# Mutating an antibody Fv against Neorickettsia ThiS

The target was the thiamine biosynthesis protein ThiS from Neorickettsia: MSDKEKIIINVNGDNIAVEPGTTLSDLVHLLKLDTSQMAVELNQIIIPRSLYGEHVLKAGDSVEIVEFVGGG

The starting Fv, with its heavy chain (HC) and light chain (LC) each numbered sequentially: VH: EVQLVESGGGLVQPGGSLRLSCVASGFTLYLKTMNWVRQAPGKGLEWLSYIVPISDETYYADSVKGRFTISRDNAKNSMYLQMNSLRAEDTAVYYCVRSKILIIDEDFVQWLDSWGQGTLVTVSS VL: DIVMTQSPLSLPVTPGEPASISCRSSQSLVFYGYNALDWYLQKPGQSPQLLIYLASNRASGVPDRFSGSGSGTDFTLKISRVEAEDVGVYYCMQSLDLPTFGQGTRLEIK

A model of the two together, with the target as the first chain:
Amino acid sequence: MSDKEKIIINVNGDNIAVEPGTTLSDLVHLLKLDTSQMAVELNQIIIPRSLYGEHVLKAGDSVEIVEFVGGG
Amino acid sequence: EVQLVESGGGLVQPGGSLRLSCVASGFTLYLKTMNWVRQAPGKGLEWLSYIVPISDETYYADSVKGRFTISRDNAKNSMYLQMNSLRAEDTAVYYCVRSKILIIDEDFVQWLDSWGQGTLVTVSS
Amino acid sequence: DIVMTQSPLSLPVTPGEPASISCRSSQSLVFYGYNALDWYLQKPGQSPQLLIYLASNRASGVPDRFSGSGSGTDFTLKISRVEAEDVGVYYCMQSLDLPTFGQGTRLEIK
């Protein structure tokens, strides 16, 4: 289907295949995350929500999602 | 350090009910696929159920479908297994298990990377 | 249901010798170029622990004497030199559909 090989990224220890060119903003929407309740680290660097669209994911990137409110 | 601690096992009569609990630490349970797996005495492993991240969709083995319900309480970082209409063949050690997954398109596969110590359920007259 | 069949079911081994455990699935386990097959070890009196995921990847902390191979329907776990601590029951599991385990292979020191 896609002519281009998907890339694998890691999100909270899970592997997710995404299209090349996927941004952190796209990832958040794909996973249906409520960003108002979360912080996102990309390769151990906290990324401000306003900058999610500027970060293009690469193969092997590590994304850590940390919920501000303890579950629920 | 990831830890999973089951509780709530015990002796129950056939037809009875029991609720197992699993408390997680070292990760956010709501963001991971979580499973129940059991092992009858002297027997092999049997997967029972998993609950997927965020949406909380649930899936069951045919052997327990309609009798067992998996759920979680995100505020307590905990997962549960409600077991109803228990039978002698439900006697087993029950394990709380975390998955890691590989998601491609709308499908995924998983592997069971962290296991609790198990809690024994005995269903006997 | 995908049926997982292990052989042998009992495997006595002399310490220091290699061991090989086979797992066969009733249908292909290929998932986008990966094999949805894992191996677990349950040592006596312990909970199971992950050894190998996606057919050939060692889990963290697993010694390199353990290796997994195979594809499609036929998979193998190898231990290059068995140690006393390797005693226990080995299970394969598929996750292409709702998870199912093999019957287990009991590895014992003879």

All structures and all gains, losses and ties described here were computed, not measured.

## 1. HC positions 101 and 102

The first variant combined two mutations in CDR-H3: I to L at position 101 and L to D at position 102. HC I101 had rested against target D14 and used its backbone to hydrogen bond with D14 and N15, while HC L102 leaned on target N15.

The variant ranked far worse than its parent, the starting design, and could not be placed reliably on the target. Bringing a negative charge near target D14 may have been costly, but the pair of mutations left the cause open.

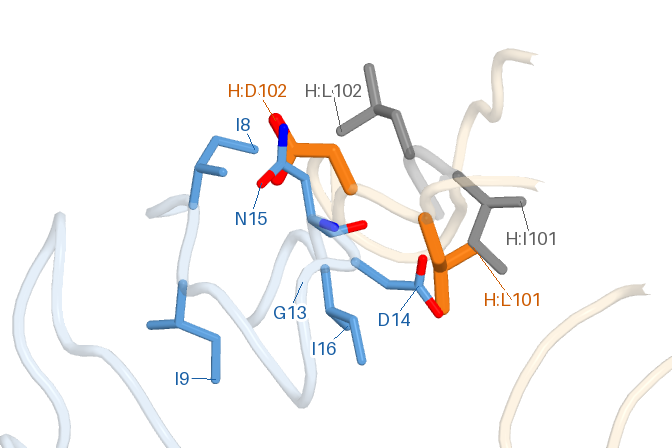
HC I to L at 101 and L to D at 102, laid onto the parent's pose near target D14, N15 and I16, with old side chains gray, new ones orange and target residues blue. Only one of the repeated predictions is pictured each time, with dashes for its possible hydrogen bonds; the text goes by what most predictions agree on, which may be fewer bonds.

## 2. HC position 102

Next came L to Q at position 102 alone, replacing the HC leucine that lay against target N15.

The modelled interaction got much weaker, again with no dependable binding geometry. Although glutamine could in principle hydrogen bond to an asparagine, leucine's branched, nonpolar surface apparently suited this spot better.

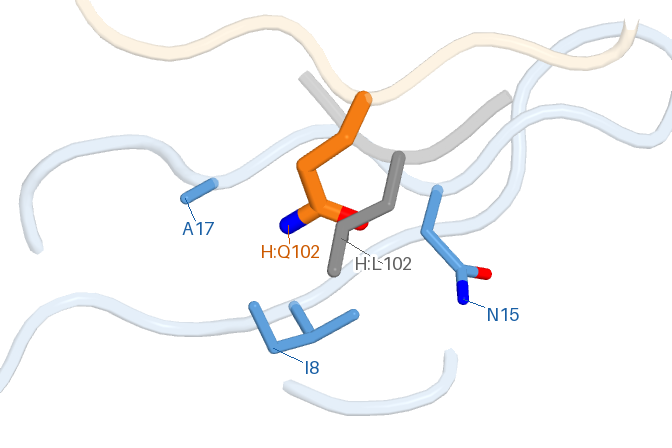
HC L to Q at position 102, with target I8, N15 and A17.

## 3. HC position 105

Further along CDR-H3, HC D105 formed a salt bridge with target K6. The mutation was D to S at position 105.

This variant came out behind in the prediction, and its placement was uncertain. Serine is short and neutral, so losing the charge pair was the likely cost.

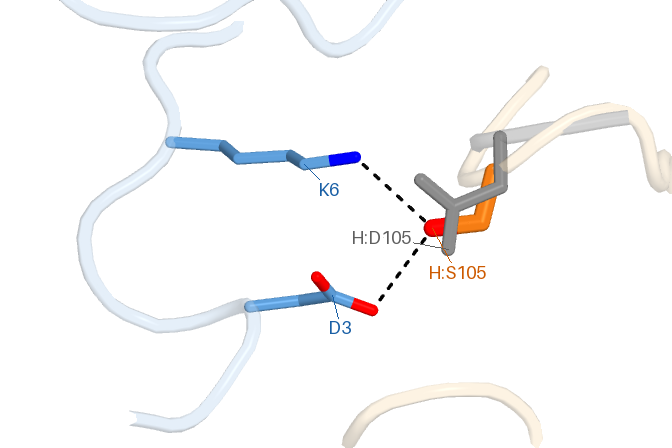
HC D to S at position 105, with target D3 and K6.

## 4. HC position 31

In CDR-H1, HC L31 only grazed target N12, D14 and I65. It was changed from L to Y at position 31.

The tyrosine variant ranked worse and yielded no trustworthy pose. One possible reason is that the ring's hydroxyl needed more room, or a hydrogen-bonding partner, that this site did not offer.

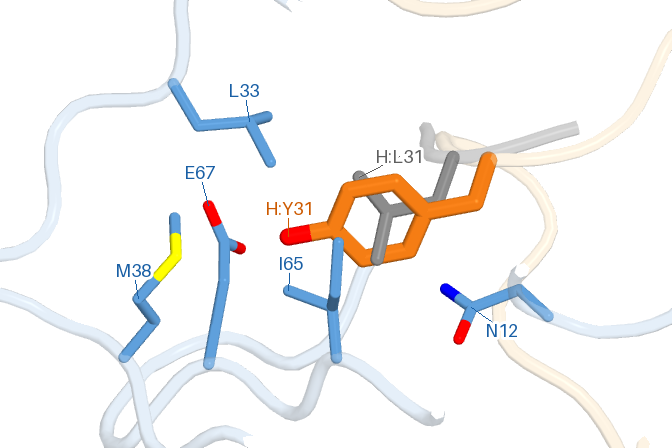
HC L to Y at position 31, with target N12, L33, M38, I65 and E67.

## 5. HC position 99

The mutation S to G at position 99 removed a side chain near the base of CDR-H3, where HC S99 had just brushed target D14.

The modelled interaction got weaker, and the complex was poorly defined. So faint a contact hardly explained the loss. Glycine may instead have loosened the loop that presented the neighbouring residues to the target.

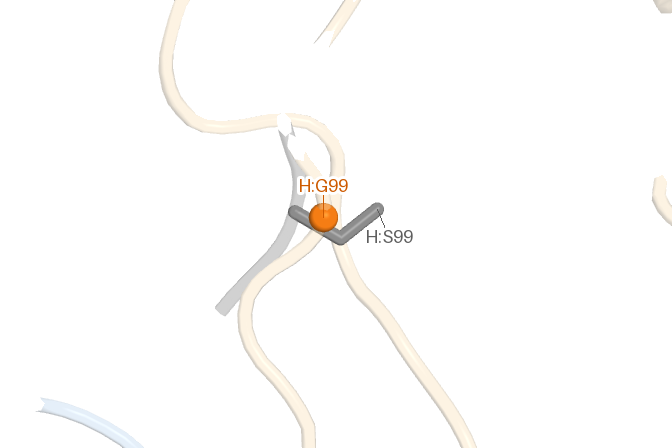
HC S to G at position 99, with no target residue close enough to draw.

## 6. HC position 101

Here I to L at position 101 was tested by itself. The HC isoleucine had lain against target D14, with backbone hydrogen bonds to D14 and N15.

It ranked better, and this variant became the parent. HC L101 kept the same contacts, so they did not explain the gain; moving the side chain's branch away from the backbone may have eased the fit. The result also pointed to the aspartate at HC 102 as the likely problem in variant 1.

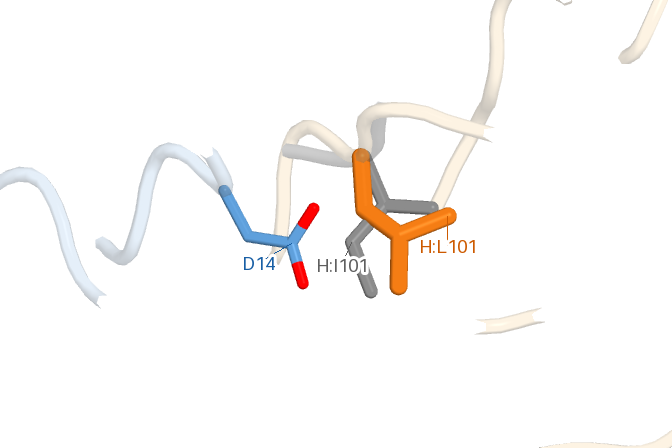
HC I to L at position 101, with target D14.

## 7. HC positions 99 and 102

Two mutations went in together, S to R at position 99 and L to M at position 102. HC S99 had been in marginal contact with target D14, and HC L102 had sat against N15.

The pair came out far behind in the prediction, without a credible pose. Arginine might have crowded the base of the loop, or flexible methionine might have been a poor substitute for leucine's shape. The two effects could not be separated.

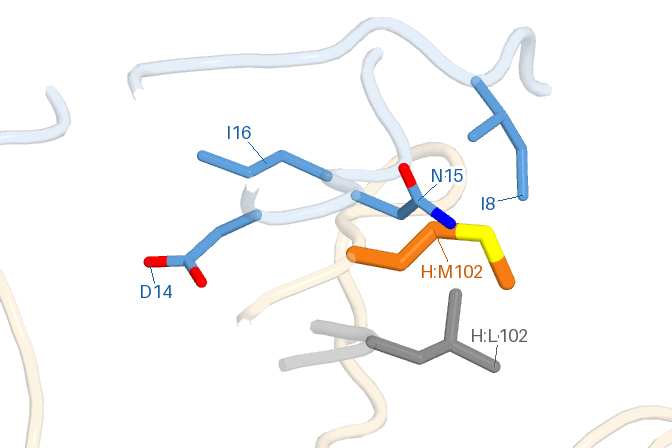
HC L to M at position 102, laid onto the parent's pose near target I8, D14, N15 and I16.

## 8. HC position 32

HC K32, in CDR-H1, made a salt bridge with target D14 and a hydrogen bond to the backbone of target N12. The mutation was K to P at position 32.

The variant ranked far worse, and no reliable arrangement of the complex emerged. Proline can supply neither interaction, and its ring restricts the backbone, so lost contacts and a distorted loop could both have contributed.

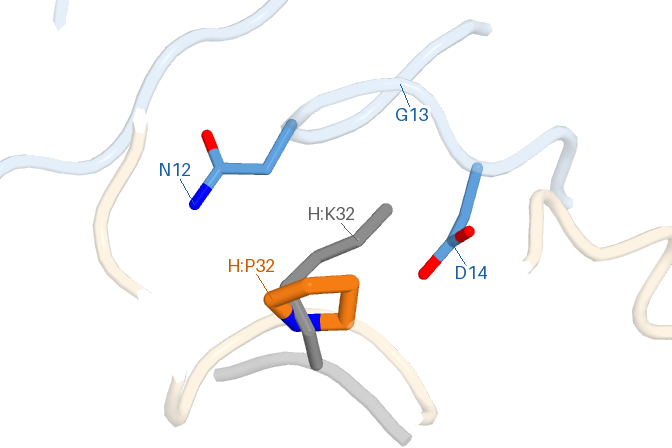
HC K to P at position 32, with target N12, G13 and D14.

## 9. HC position 31

This variant carried L to F at position 31. In the current parent, HC L31 rested on target I65.

The prediction was essentially level, and leucine stayed. HC F31 touched target N12 as well as I65, but the extra contact brought no clear benefit. Since a plain ring was tolerated, the hydroxyl looked the likelier trouble with tyrosine, although that test had used an earlier parent.

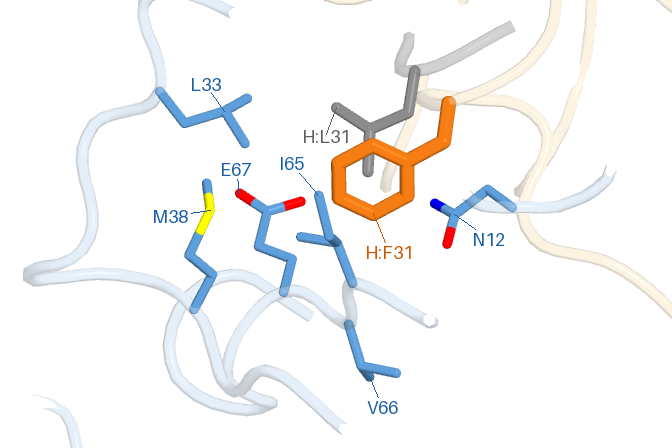
HC L to F at position 31, with target N12, L33, M38, I65, V66 and E67.

## 10. HC position 100

In CDR-H3, HC K100 lay against G13, a loop residue of the target. It was changed from K to N at position 100.

The modelled interaction got much stronger, making this the new parent, with both N100 and L101 in the HC. The asparagine still contacted target G13, so the contacts gave no explanation. A short, neutral side chain may have fitted against glycine's exposed backbone more easily than a long lysine with a charge to keep solvated.

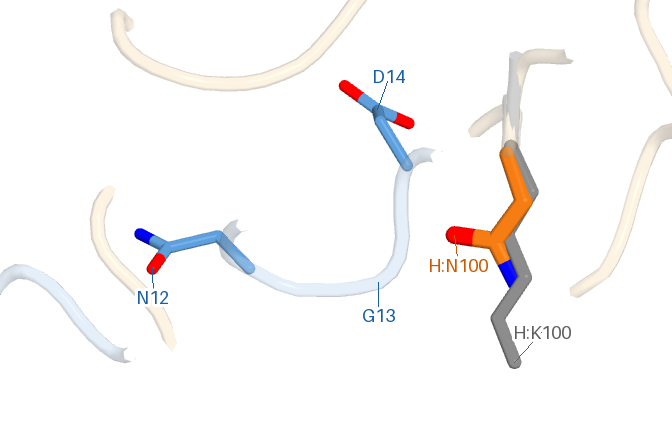
HC K to N at position 100, with target N12, G13 and D14.

## 11. HC position 104

The mutation I to L at position 104 swapped one isomer for another where HC I104 met target A17.

This variant ranked far worse, even though HC L104 still touched A17. The contacts did not account for the drop. Isoleucine branches close to the backbone and favors extended conformations, which may have mattered beside the strand pairing made by HC I103. The same swap had helped at HC 101, so its value depended on the site.

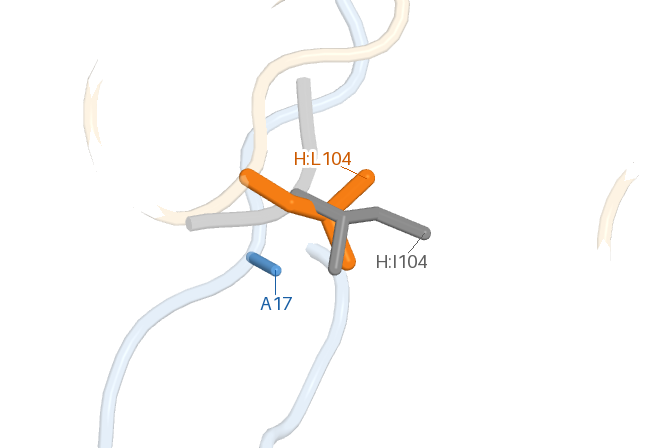
HC I to L at position 104, with target A17.

## 12. HC positions 30 and 103

This variant paired Y to F at position 30 with I to F at position 103. In the parent, HC Y30 both leaned on target E67 and hydrogen bonded to it. HC I103 lay against target I16 and made backbone hydrogen bonds with N15 and A17, like a neighbouring strand in a sheet.

The combination came out behind in the prediction. HC F30 still touched E67 but lacked the hydrogen bond, HC F103 kept its predecessor's contacts, and HC L101 gained a further backbone hydrogen bond to target N15. The missing hydroxyl or the extra bulk at 103 could have been responsible.

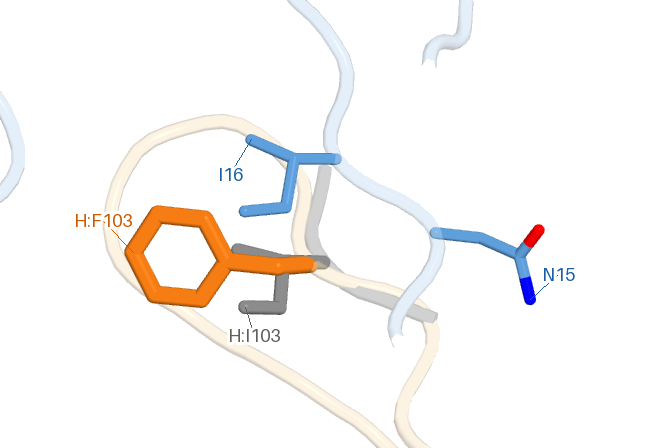
HC I to F at position 103, with target N15 and I16.

## 13. HC positions 30 and 105

Tryptophan entered at two sites: Y to W at position 30 and D to W at position 105. HC Y30 had contacted and hydrogen bonded to target E67, and HC D105 had paired with target K6.

The modelled interaction got weaker. HC W30 preserved both interactions with E67 and also reached target L33, while HC W105 lay against K6 with no salt bridge. Losing that charge pair would fit the earlier serine result, though this variant did not isolate it.

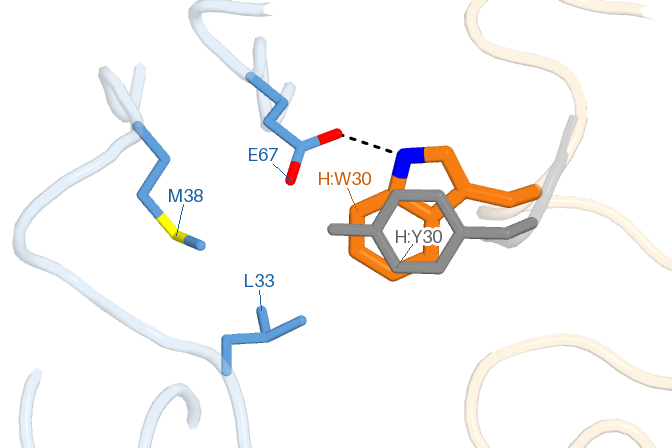
HC Y to W at position 30, with target L33, M38 and E67.

## 14. HC position 105

The mutation D to R at position 105 reversed the charge of the HC residue that formed the salt bridge with target K6.

It ranked far worse, and its position on the target was unresolved. Arginine probably added repulsion from K6 to the loss of the bridge, consistent with the milder setbacks of the variants carrying neutral residues here.

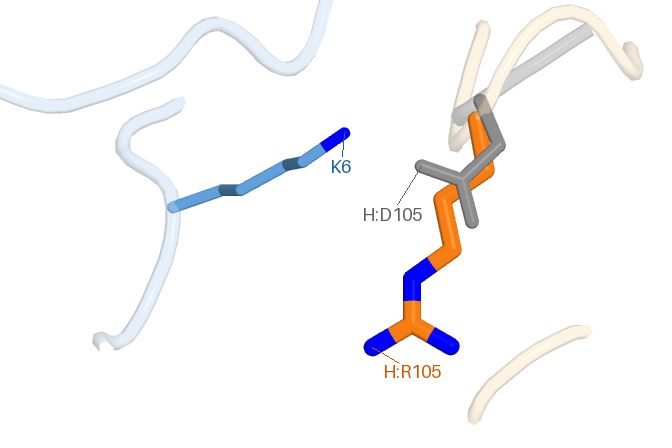
HC D to R at position 105, laid onto the parent's pose beside target K6.

## 15. HC position 99

Next was S to A at position 99, removing the hydroxyl from the HC serine that skimmed target D14.

The variant ranked about even with the parent and was not carried forward. HC A99 touched D14 just as lightly. The hydroxyl therefore seemed dispensable, and the glycine result suggested that having a small side chain helped the loop hold its shape.

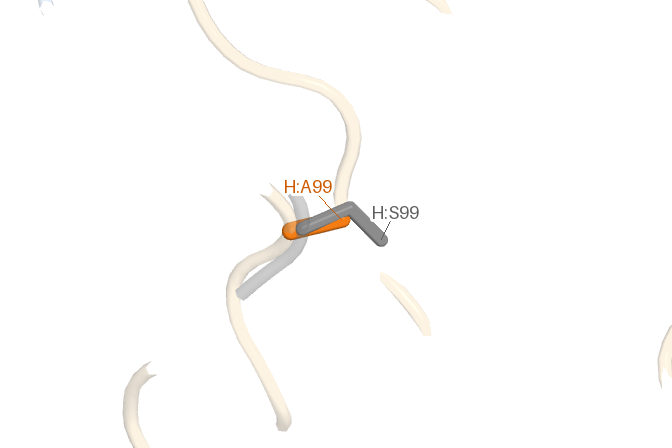
HC S to A at position 99, with no target residue near enough to be shown.

## 16. LC position 34

In CDR-L1, LC Y34 made glancing contact with target I8. The mutation was Y to L at position 34.

This one came out behind in the prediction. LC L34 had no consistent contact with the target, although HC L101 picked up an additional backbone hydrogen bond to target N15. The tyrosine may have mattered through its reach or by supporting nearby loops; its slight contact alone explained little.

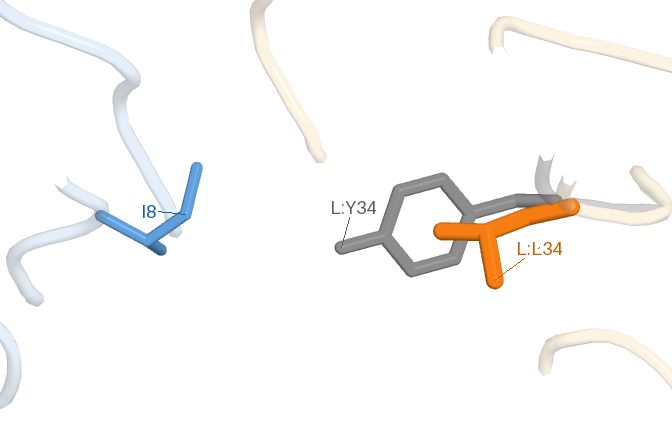
LC Y to L at position 34, with target I8.

## 17. HC position 28

HC T28, in CDR-H1, sat against target E67. It was changed from T to R at position 28.

The variant ranked worse. Despite their opposite charges, HC R28 formed no salt bridge with E67 and only brushed it. The long, flexible arginine seemingly gave up a compact contact without finding a replacement.

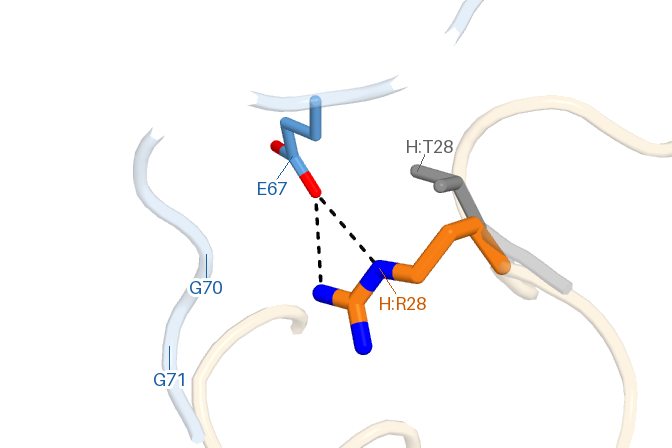
HC T to R at position 28, with target E67, G70 and G71.

## 18. HC positions 28 and 53

This variant combined T to I at position 28 with P to K at position 53, in CDR-H2. HC T28 had rested on target E67, whereas HC P53 had made no persistent contact with the target.

The modelled interaction got stronger, and both mutations were kept. HC I28 lay against target V66 and E67, and HC K53 formed a salt bridge with target D14, while HC Y30 lost its hydrogen bond and other contact with E67. Broader nonpolar contact and a new charge pair were both plausible benefits, but neither mutation was tested alone.

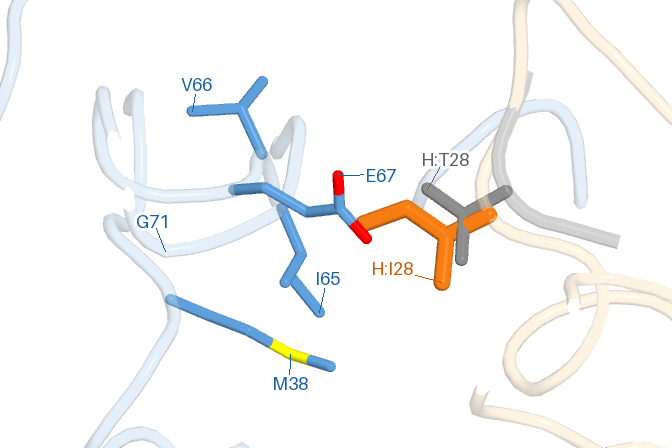
HC T to I at position 28, with target M38, I65, V66, E67 and G71.

## What the predictions favor against ThiS

Variant 18 was the best design overall. It carried I28, K53, N100 and L101 in the HC, ranked far better than the start and had a well-defined predicted interface.

Its sequence was: VH: EVQLVESGGGLVQPGGSLRLSCVASGFILYLKTMNWVRQAPGKGLEWLSYIVKISDETYYADSVKGRFTISRDNAKNSMYLQMNSLRAEDTAVYYCVRSNLLIIDEDFVQWLDSWGQGTLVTVSS VL: DIVMTQSPLSLPVTPGEPASISCRSSQSLVFYGYNALDWYLQKPGQSPQLLIYLASNRASGVPDRFSGSGSGTDFTLKISRVEAEDVGVYYCMQSLDLPTFGQGTRLEIK

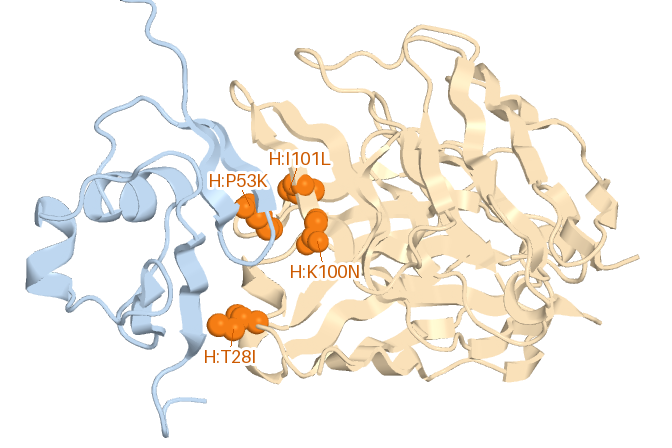
The final complex, with the target pale blue, the binder pale orange and side chains that differ from the start as orange spheres.

The predictions favored a CDR-H3 running alongside the target strand from D14 to A17, held by backbone hydrogen bonds from HC 101 and 103. The preferred side chains were nonpolar and specific in shape: leucine at HC 101 and 102, and isoleucine at HC 103 and 104. Short, neutral asparagine at HC 100, against target G13, was strongly favored over lysine, and HC 99 suited a small serine or alanine.

Around that strand, the best design matched the target's charges, with lysines at HC 32 and 53 facing D14 and aspartate at HC 105 facing K6. HC I28 on target V66 and E67, HC L31 on I65 and HC I54 on L33 added nonpolar contact.

The predictions argued against polar residues at HC 102, leucine at HC 104, removing or reversing the charge at HC 105, proline at HC 32 and glycine at HC 99. They also disfavored tyrosine at HC 31, arginine at HC 28 and leucine in place of LC Y34.